# Nanobody design against a YqcC-like protein from Chromatiales

The target was a YqcC-like domain-containing protein from Chromatiales, possibly a single domain of a longer chain.

Target sequence: MENVRPSTDQMLRQLEHIAHEMQQAGLWSDERPSEEALASPNPFCFDTLAFEEWLQWKFLPQMRELLEQFGTPPENCSMAPLAEHQFLELEEDTDRLLAEITEFDNLAWHFFNAR

Starting nanobody sequence: QVQLVESGGGSVQAGGSLRLSCAASGSTSNIFIKAWFRQAPGKGREGVAVIIFLTDYMDAVKGRFTISQDNAKNTLYLQMNSLKPEDTAMYYCAAGTGLPARGASIGGGRMDYWGQGTQVTVSS

Predicted complex (target, then binder):
């Protein structure tokens, strides 16, 4: 039973696990998205970034900052269903990455909704 | 099918506040992206605020607008403070099931469901 609230360090390490599995799956890019894609007038560049680009260039940095600065908690701690849906379209093997995203959802639920 | 219905629009003096609501009904379990858009007369529709696990905002509204949701009520909100005449627009609630596939076209119109819109008018 895992109802102990994770520490900030545990949350940050889980983000590192996600980044690691993105690299292992071949979904991590050394090249920043184009300035046109990142300059989208829409929030999160959700009209110009594929899910894995959003994950690498928006989600991971912003979640790290939120955790380090004790920012406003997200209202929804359920990223794994979206990730599973998006990964069905990919040729890459994303099983381990999805497992790490699922674990992040579980940790985030306990971290942000501490009893 | 998902149906979205906005409310809370109206007229307000500059500096005022409004809270928009968007009630969702139908099969909402596959909705992962929730957003507010706006469109002023003669302009394109632009994203104002979005929730994809985290929230984000267009630069012009950061610090003034807050997107939030009440999952128990299937309702999305936009709290609009310090309103300016340039915020005058038709505001739309939108919901999506995913981000674009790799290599898909870039641009608006990617949300799967849209409300009818609610008018916000900010006078000097």
């Amino acid at each position: 039973m895992e109802n102990v609230r994770p520490s900030t360090d545990q949350m940050l390490r889980q983000l590192e696990h996600i980044a690691h599995e993105m690299q292992q799956a071949g979904l991590w890019s050394d090249e920043r998205p184009s300035e046109e894609a990142l300059a989208s007038p829409n929030p999160f560049c959700f009209d110009t970034l594929a899910f894995e680009e959003w994950l690498q260039w928006k989600f991971l940095p912003q979640m790290r900052e939120l955790l380090e600065q004790f920012g406003t908690p997200p209202e929804n701690c359920s990223m794994a269903p979206l990730a599973e849906h998006q990964f069905l379209e990919l040729e890459e093997d994303t099983d381990r990455l999805l497992a790490e995203i699922t674990e992040f959802d579980n940790l985030a639920w306990h971290f942000f909704n501490a009893r | 099918q998902v149906q979205l219905v906005e409310s809370g629009g109206g007229s307000v003096q500059a500096g005022g506040s409004l809270r928009l609501s968007c009630a969702a009904s139908g099969s909402t379990s596959n909705i992962f992206i929730k957003a507010w858009f706006r469109q002023a007369p003669g302009k394109g529709r632009e994203g104002v605020a979005v929730i994809i696990f985290l929230t984000d905002y267009m630069d012009a509204v950061k610090g003034r607008f807050t997107i939030s949701q009440d999952n128990a009520k299937n309702t999305l909100y936009l709290q609009m403070n310090s309103l300016k005449p340039e915020d005058t627009a038709m505001y739309y609630c939108a919901a999506g099931t995913g981000l674009p596939a790799r290599g898909a076209s870039i641009g608006g119109g990617r949300m799967d469901y849209w409300g009818q819109g609610t008018q916000v008018t900010v006078s000097s």

The site combined a loop spanning target P41 to A50, another from P74 to M79, and neighbouring helices bearing W54, F59, L82 and Q86. The starting nanobody, the first baseline, met it with all three CDRs and some framework. Nanobody numbering runs sequentially along the chain, and every replacement was made in the nanobody. All structures and effects described here were computed, with predictions assessed at the binding interface, and none was measured.

## 1. F53A and T55P

With F53A and T55P in CDR2, predicted binding was improved. F53 had filled a largely hydrophobic pocket including target F59, M63, M79 and F104, whereas alanine retained only M79. P55 brushed target F44, and nanobody Q69 lost its backbone hydrogen bond to target E75. These losses did not explain the gain. The pair entered the baseline.

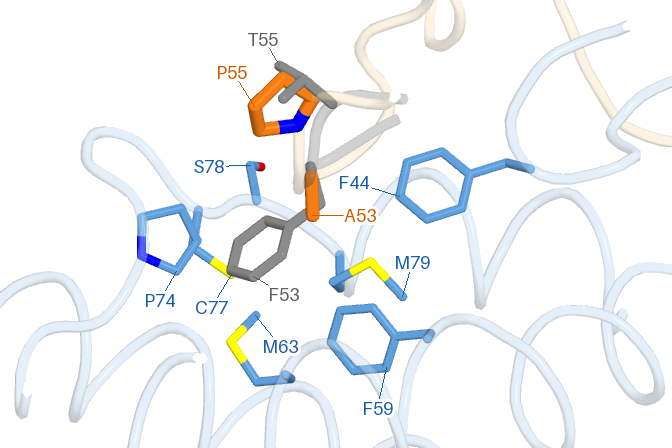
F53A and T55P near target F44, F59 and M79, with old side chains gray, new ones orange and target residues blue. Dashes in these pictures mark polar contacts in a single prediction; a bond that most other predictions lack is treated as absent in the text.

## 2. P55A and A104E

P55A in CDR2 and A104E in CDR3 were predicted to boost binding. Position 55 still only grazed target F44, and position 104 made no consistent contact before or after. Nanobody L54 gained contact with target F59, perhaps because removing proline relaxed CDR2. Both replacements were kept.

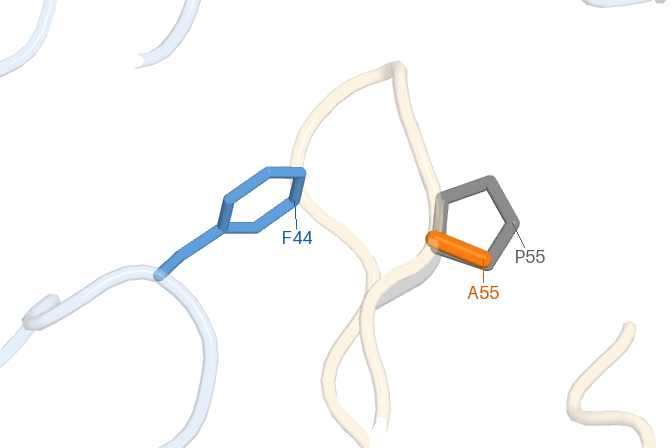
P55A beside target F44.

## 3. L54F and R110E

L54F in CDR2 with R110E in CDR3 was predicted to be strongly damaging. Phenylalanine met the same target residues as leucine: F44, F59, Q62, M63 and P74. Position 110 had no stable partner, but nanobody P100 and M111 lost target D47 and F46, respectively. Reversing a charge near an acidic target may have unsettled CDR3. The baseline stood.

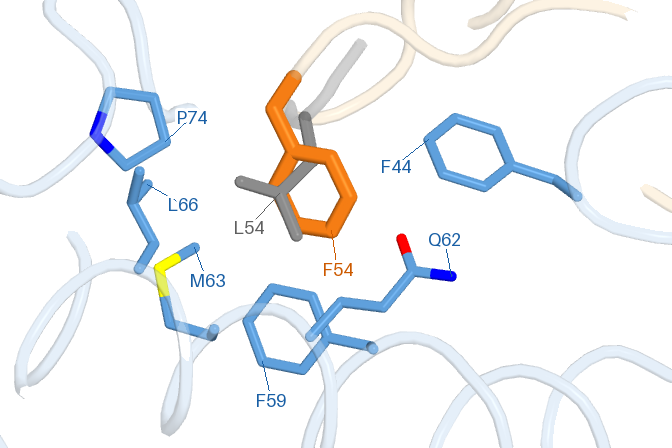
L54F among target F44, F59, M63 and P74.

## 4. A53G, A55T and L99F

Predicted binding was reduced by A53G, A55T and L99F, which were discarded. Glycine traded contact with target C77 and M79 for a backbone hydrogen bond to S78, while position 55 stayed peripheral. In CDR3, F99 kept leucine's aromatic partners, target F46, F51 and W54, and added A50, L82 and Q86. Nanobody L54 and P100 each lost a partner, suggesting that the wider reach came at a cost.

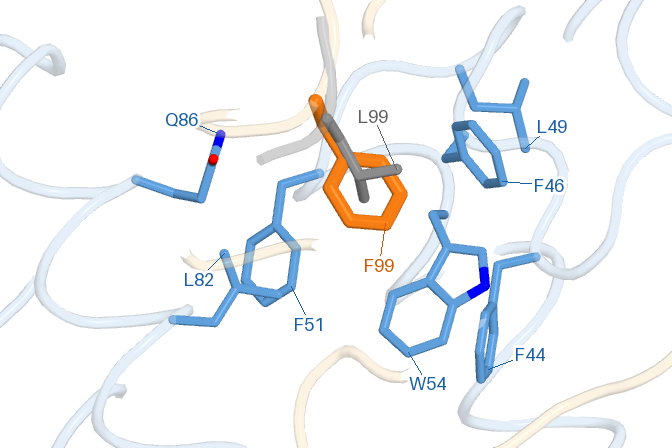
L99F among target F46, F51, W54 and L82.

## 5. L54F and G108A

The variant with L54F and G108A was predicted to bind worse and was dropped. F54 again kept leucine's partners, and CDR3 position 108 still skimmed target D47. Nanobody A53 gained target F59, but P100 lost D47. The recurring decline suggested that a rigid ring fitted poorly at 54, although L54F was never tested alone.

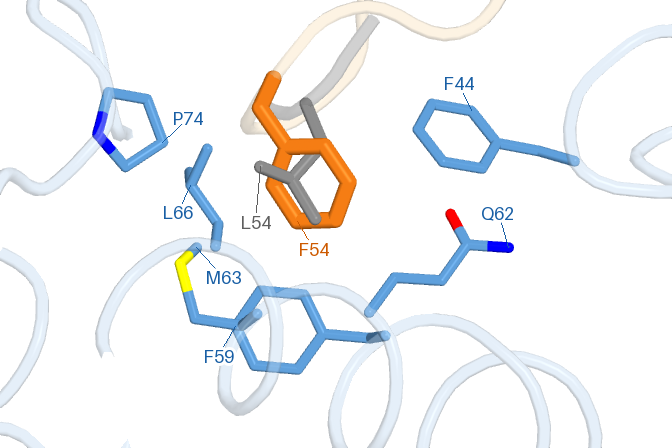
L54F near target F44, F59, Q62 and M63.

## 6. L54M and D56G

L54M and D56G were predicted to be tolerated, leaving the baseline as it was. Flexible, hydrophobic methionine preserved leucine's contacts. Glycine gave up D56's hydrogen bond to the target F44 backbone and most of its contact with P43 and F44. Either that bond was dispensable or methionine compensated.

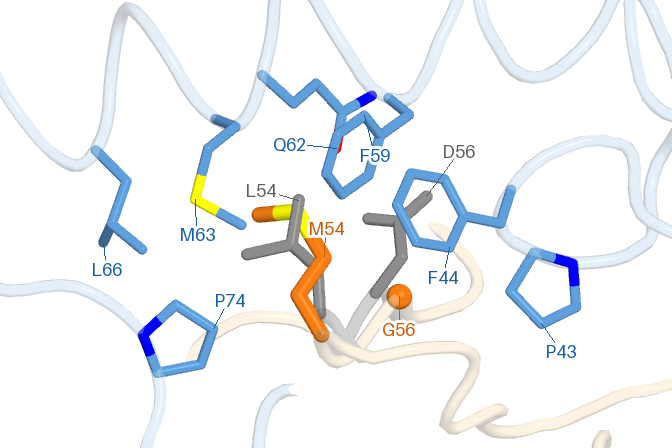
L54M and D56G near target P43, F44 and F59.

## 7. F32H and M58L

F32H in CDR1 and M58L in CDR2 were predicted to diminish binding. F32 had rested against target P81, L82 and H85, but the smaller, more polar histidine held only P81. L58 made just glancing contact with target P41 to P43, so the thinner CDR1 contact seemed the likelier cause. Neither replacement was kept.

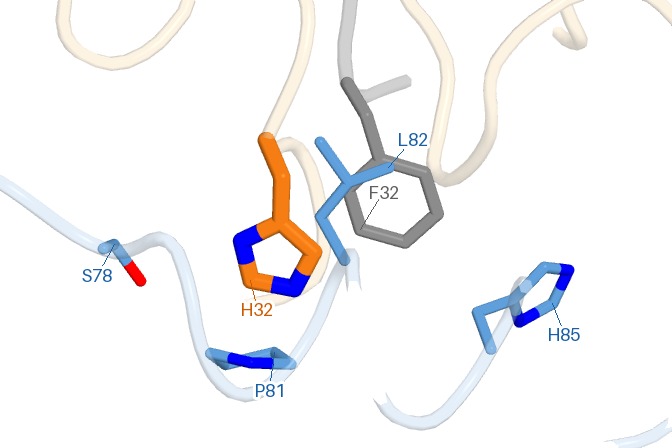
F32H beside target P81, L82 and H85.

## 8. A55T and G108N

A55T with G108N was predicted to be advantageous and became the baseline. T55 lightly met target F44 and Q62, and N108 brushed F46 and D47. The clearer changes lay elsewhere in CDR3: I106 formed a backbone-to-backbone hydrogen bond with target D47, and R102 exchanged a salt bridge to target E92 for one to E53. The pair may have helped by reseating this loop.

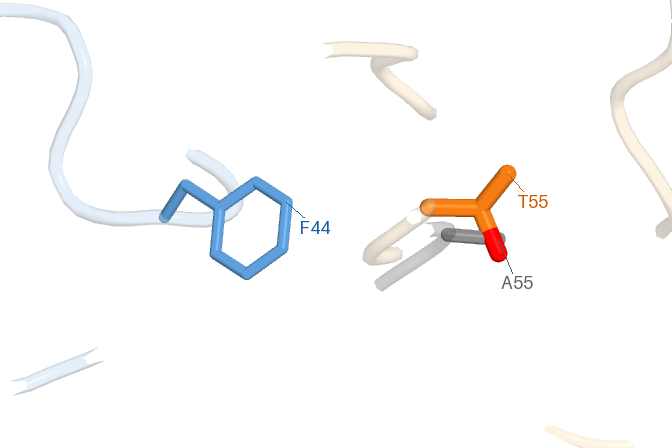
A55T beside target F44.

## 9. F32Y and I106G

After F32Y and I106G, predicted binding was reduced, so the baseline was retained. Tyrosine preserved the ring's contacts with target P81, L82 and H85. G106, however, lost the backbone hydrogen bond to target D47. Glycine can still form such bonds, but its flexibility may have let this stretch of CDR3 drift.

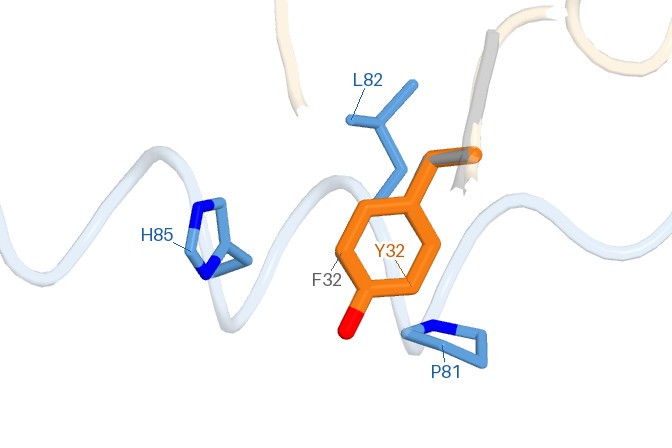
F32Y against target P81, L82 and H85.

## 10. F32R and G98Y

F32R with G98Y in CDR3 was predicted to bind far worse and was set aside. The complex could not be modelled reliably, leaving the new contacts unknown. Arginine put a charge where a ring had covered target P81 and L82, and tyrosine added bulk where glycine had lain near L82 and Q86. Either could have disrupted the fit.

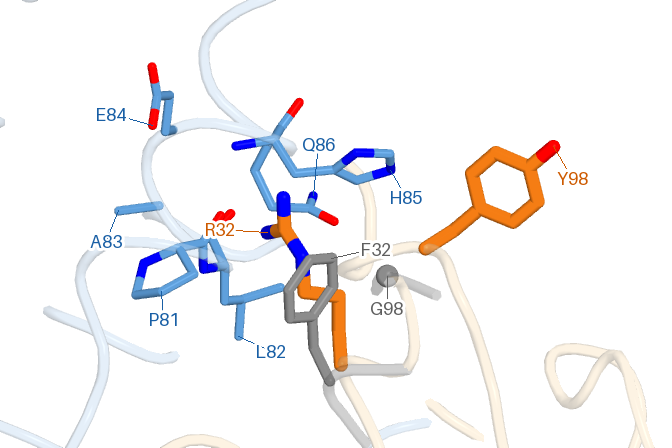
F32R and G98Y near target P81, L82, H85 and Q86, with the variant laid onto the earlier design's pose.

## 11. F32L, V50W and T97L

Together, F32L, V50W and T97L were predicted to diminish binding sharply, and none was adopted. Again no trustworthy arrangement emerged. V50 in CDR2 had nestled against target P43, F44 and F46, where tryptophan may have been too large. Position 32 also lost its ring, and CDR3 position 97 grew beside target L82, H85 and Q86, so the cause remained open.

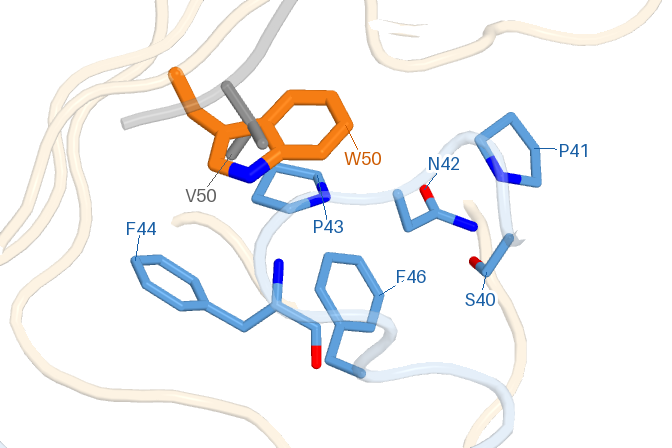
V50W beside target P43, F44 and F46.

## 12. T55Y and G109H

T55Y and G109H were predicted to be damaging and were not carried forward. Y55 only skirted target F44, while H109 in CDR3 pressed against F46 and D47, which glycine had merely approached. Nanobody L99 lost target A50, and R102 switched from E53 back to E92. The added bulk may have displaced CDR3.

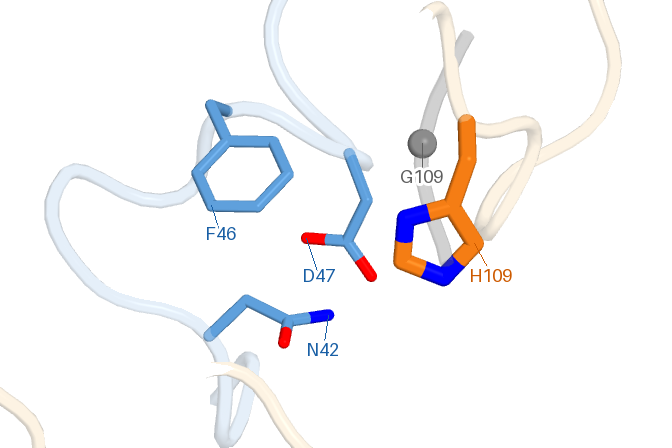
G109H near target N42, F46 and D47.

## 13. G98Y and L99F

Predicted binding was greatly reduced with G98Y and L99F, leaving the baseline in place. Y98 only grazed target Q86. F99 gained contact with L82 and Q86 but lost F46 and the backbone hydrogen bond to Q86, which now bonded to nanobody T97. Since F99 had kept both interactions in round 4, tyrosine may have forced the shift.

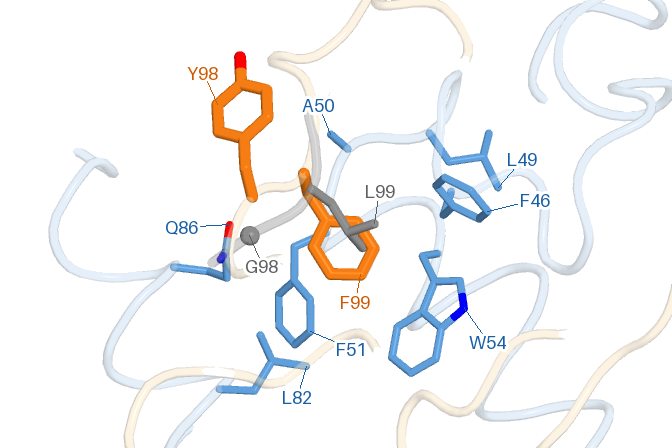
G98Y and L99F near target F46, W54, L82 and Q86.

## 14. T55I and E104Q

The T55I and E104Q variant was predicted to bind much worse and was dropped. Both positions were marginal before and after, with 55 near target F44 and 104 near T48. Nanobody I52 lost target F44, and R102 again moved from E53 to E92. These modest changes did not account for the size of the decline.

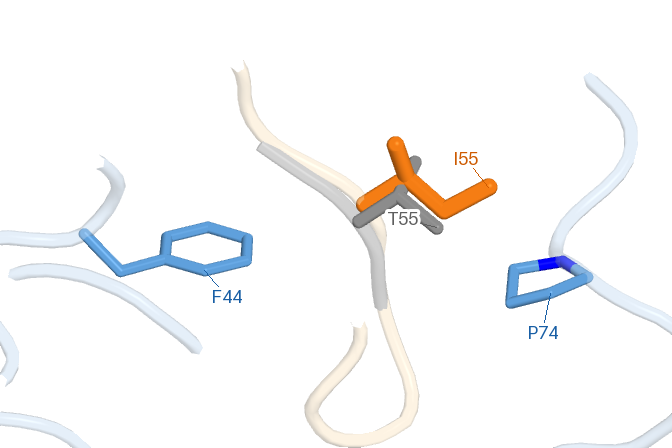
T55I near target F44 and P74.

## 15. F32I and G98H

F32I with G98H was predicted to be severely damaging, and the baseline stayed. No dependable model of the complex was obtained. Isoleucine removed the ring facing target P81, L82 and H85, while histidine enlarged position 98. As with G98Y, a lack of room beside target L82 and Q86 was a plausible cause.

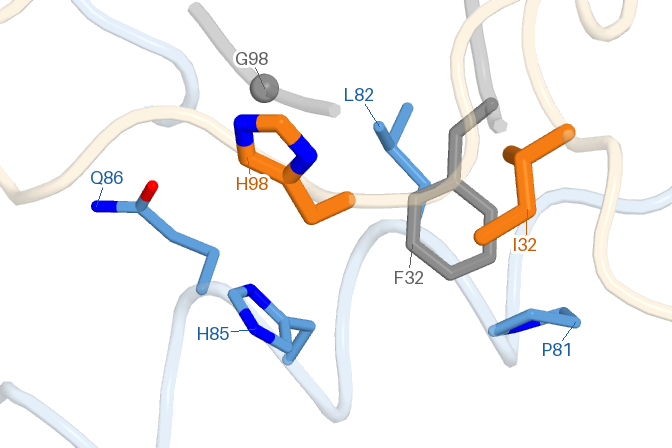
F32I and G98H near target P81, L82, H85 and Q86.

## 16. L54V and D56L

With L54V and D56L, predicted binding was heavily reduced, and both were discarded. The shorter valine lost target F44, F59 and M63, touching only P74 and C77. L56 still met F44 but could not hydrogen-bond to its backbone. Losing that bond had been tolerated in round 6, which pointed toward valine's short reach or leucine's fit at 56.

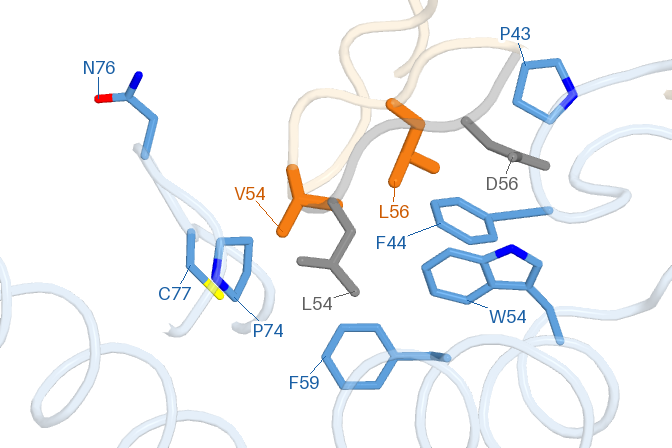
L54V and D56L near target F44, F59, P74 and C77.

## 17. F32Y, A53F and S105V

F32Y, A53F and S105V were predicted to boost binding and joined the baseline. Y32 retained target P81, L82 and H85. Where alanine had made only faint contact, F53 settled against target F59, P74, C77, S78, M79 and F104, although nanobody L54 lost P74. V105 in CDR3 leaned on target T48, which serine had only brushed. Fuller nonpolar contact probably helped, but no replacement was isolated.

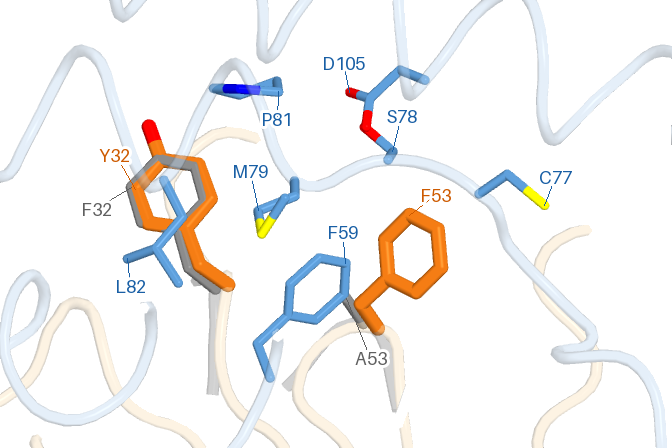
A53F and F32Y near target F59, M79, P81 and L82.

## What the target wants from a binder

The round 17 design was the best overall, with a confidently modelled interface, and was predicted to bind far better than the start. It carried F32Y, A104E, S105V and G108N, while positions 53 and 55 had returned to their original residues.

Final nanobody sequence: QVQLVESGGGSVQAGGSLRLSCAASGSTSNIYIKAWFRQAPGKGREGVAVIIFLTDYMDAVKGRFTISQDNAKNTLYLQMNSLKPEDTAMYYCAAGTGLPARGEVIGNGRMDYWGQGTQVTVSS

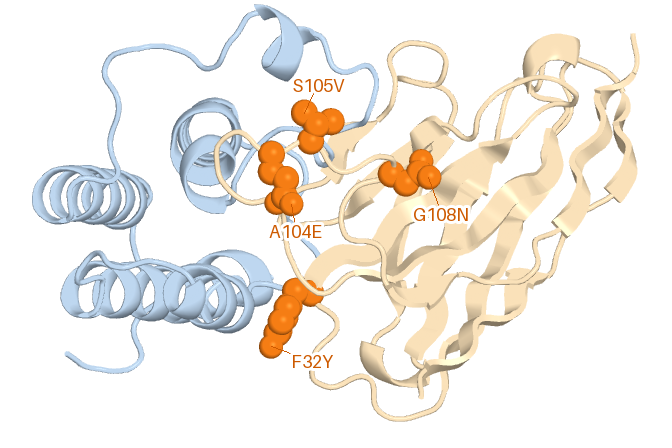
The final complex, with the target pale blue, the nanobody pale orange and side chains differing from the start as orange spheres.

The predictions favored a hydrophobic core: phenylalanine or tyrosine at nanobody position 32 over target P81, L82 and H85; leucine or methionine at 54 against F44, F59 and M63; and leucine at 99 among F46, F51 and W54. Nanobody F37, V50 and I52 supported it. Phenylalanine at 53 filled the pocket by target M79, though alanine also featured in improved designs.

Around that core, the favored design paired nanobody R102 with target E52 and R110 with E89, set V105 against T48, and kept hydrogen bonds from the L99 backbone to Q86 and the I106 backbone to D47.

The predictions disfavored variants with bulk at 50, 98 or 109, phenylalanine at 54 or 99, valine at 54, glycine at 106, or residues other than phenylalanine or tyrosine at 32. Because replacements always came in combination, each of these preferences remained an inference.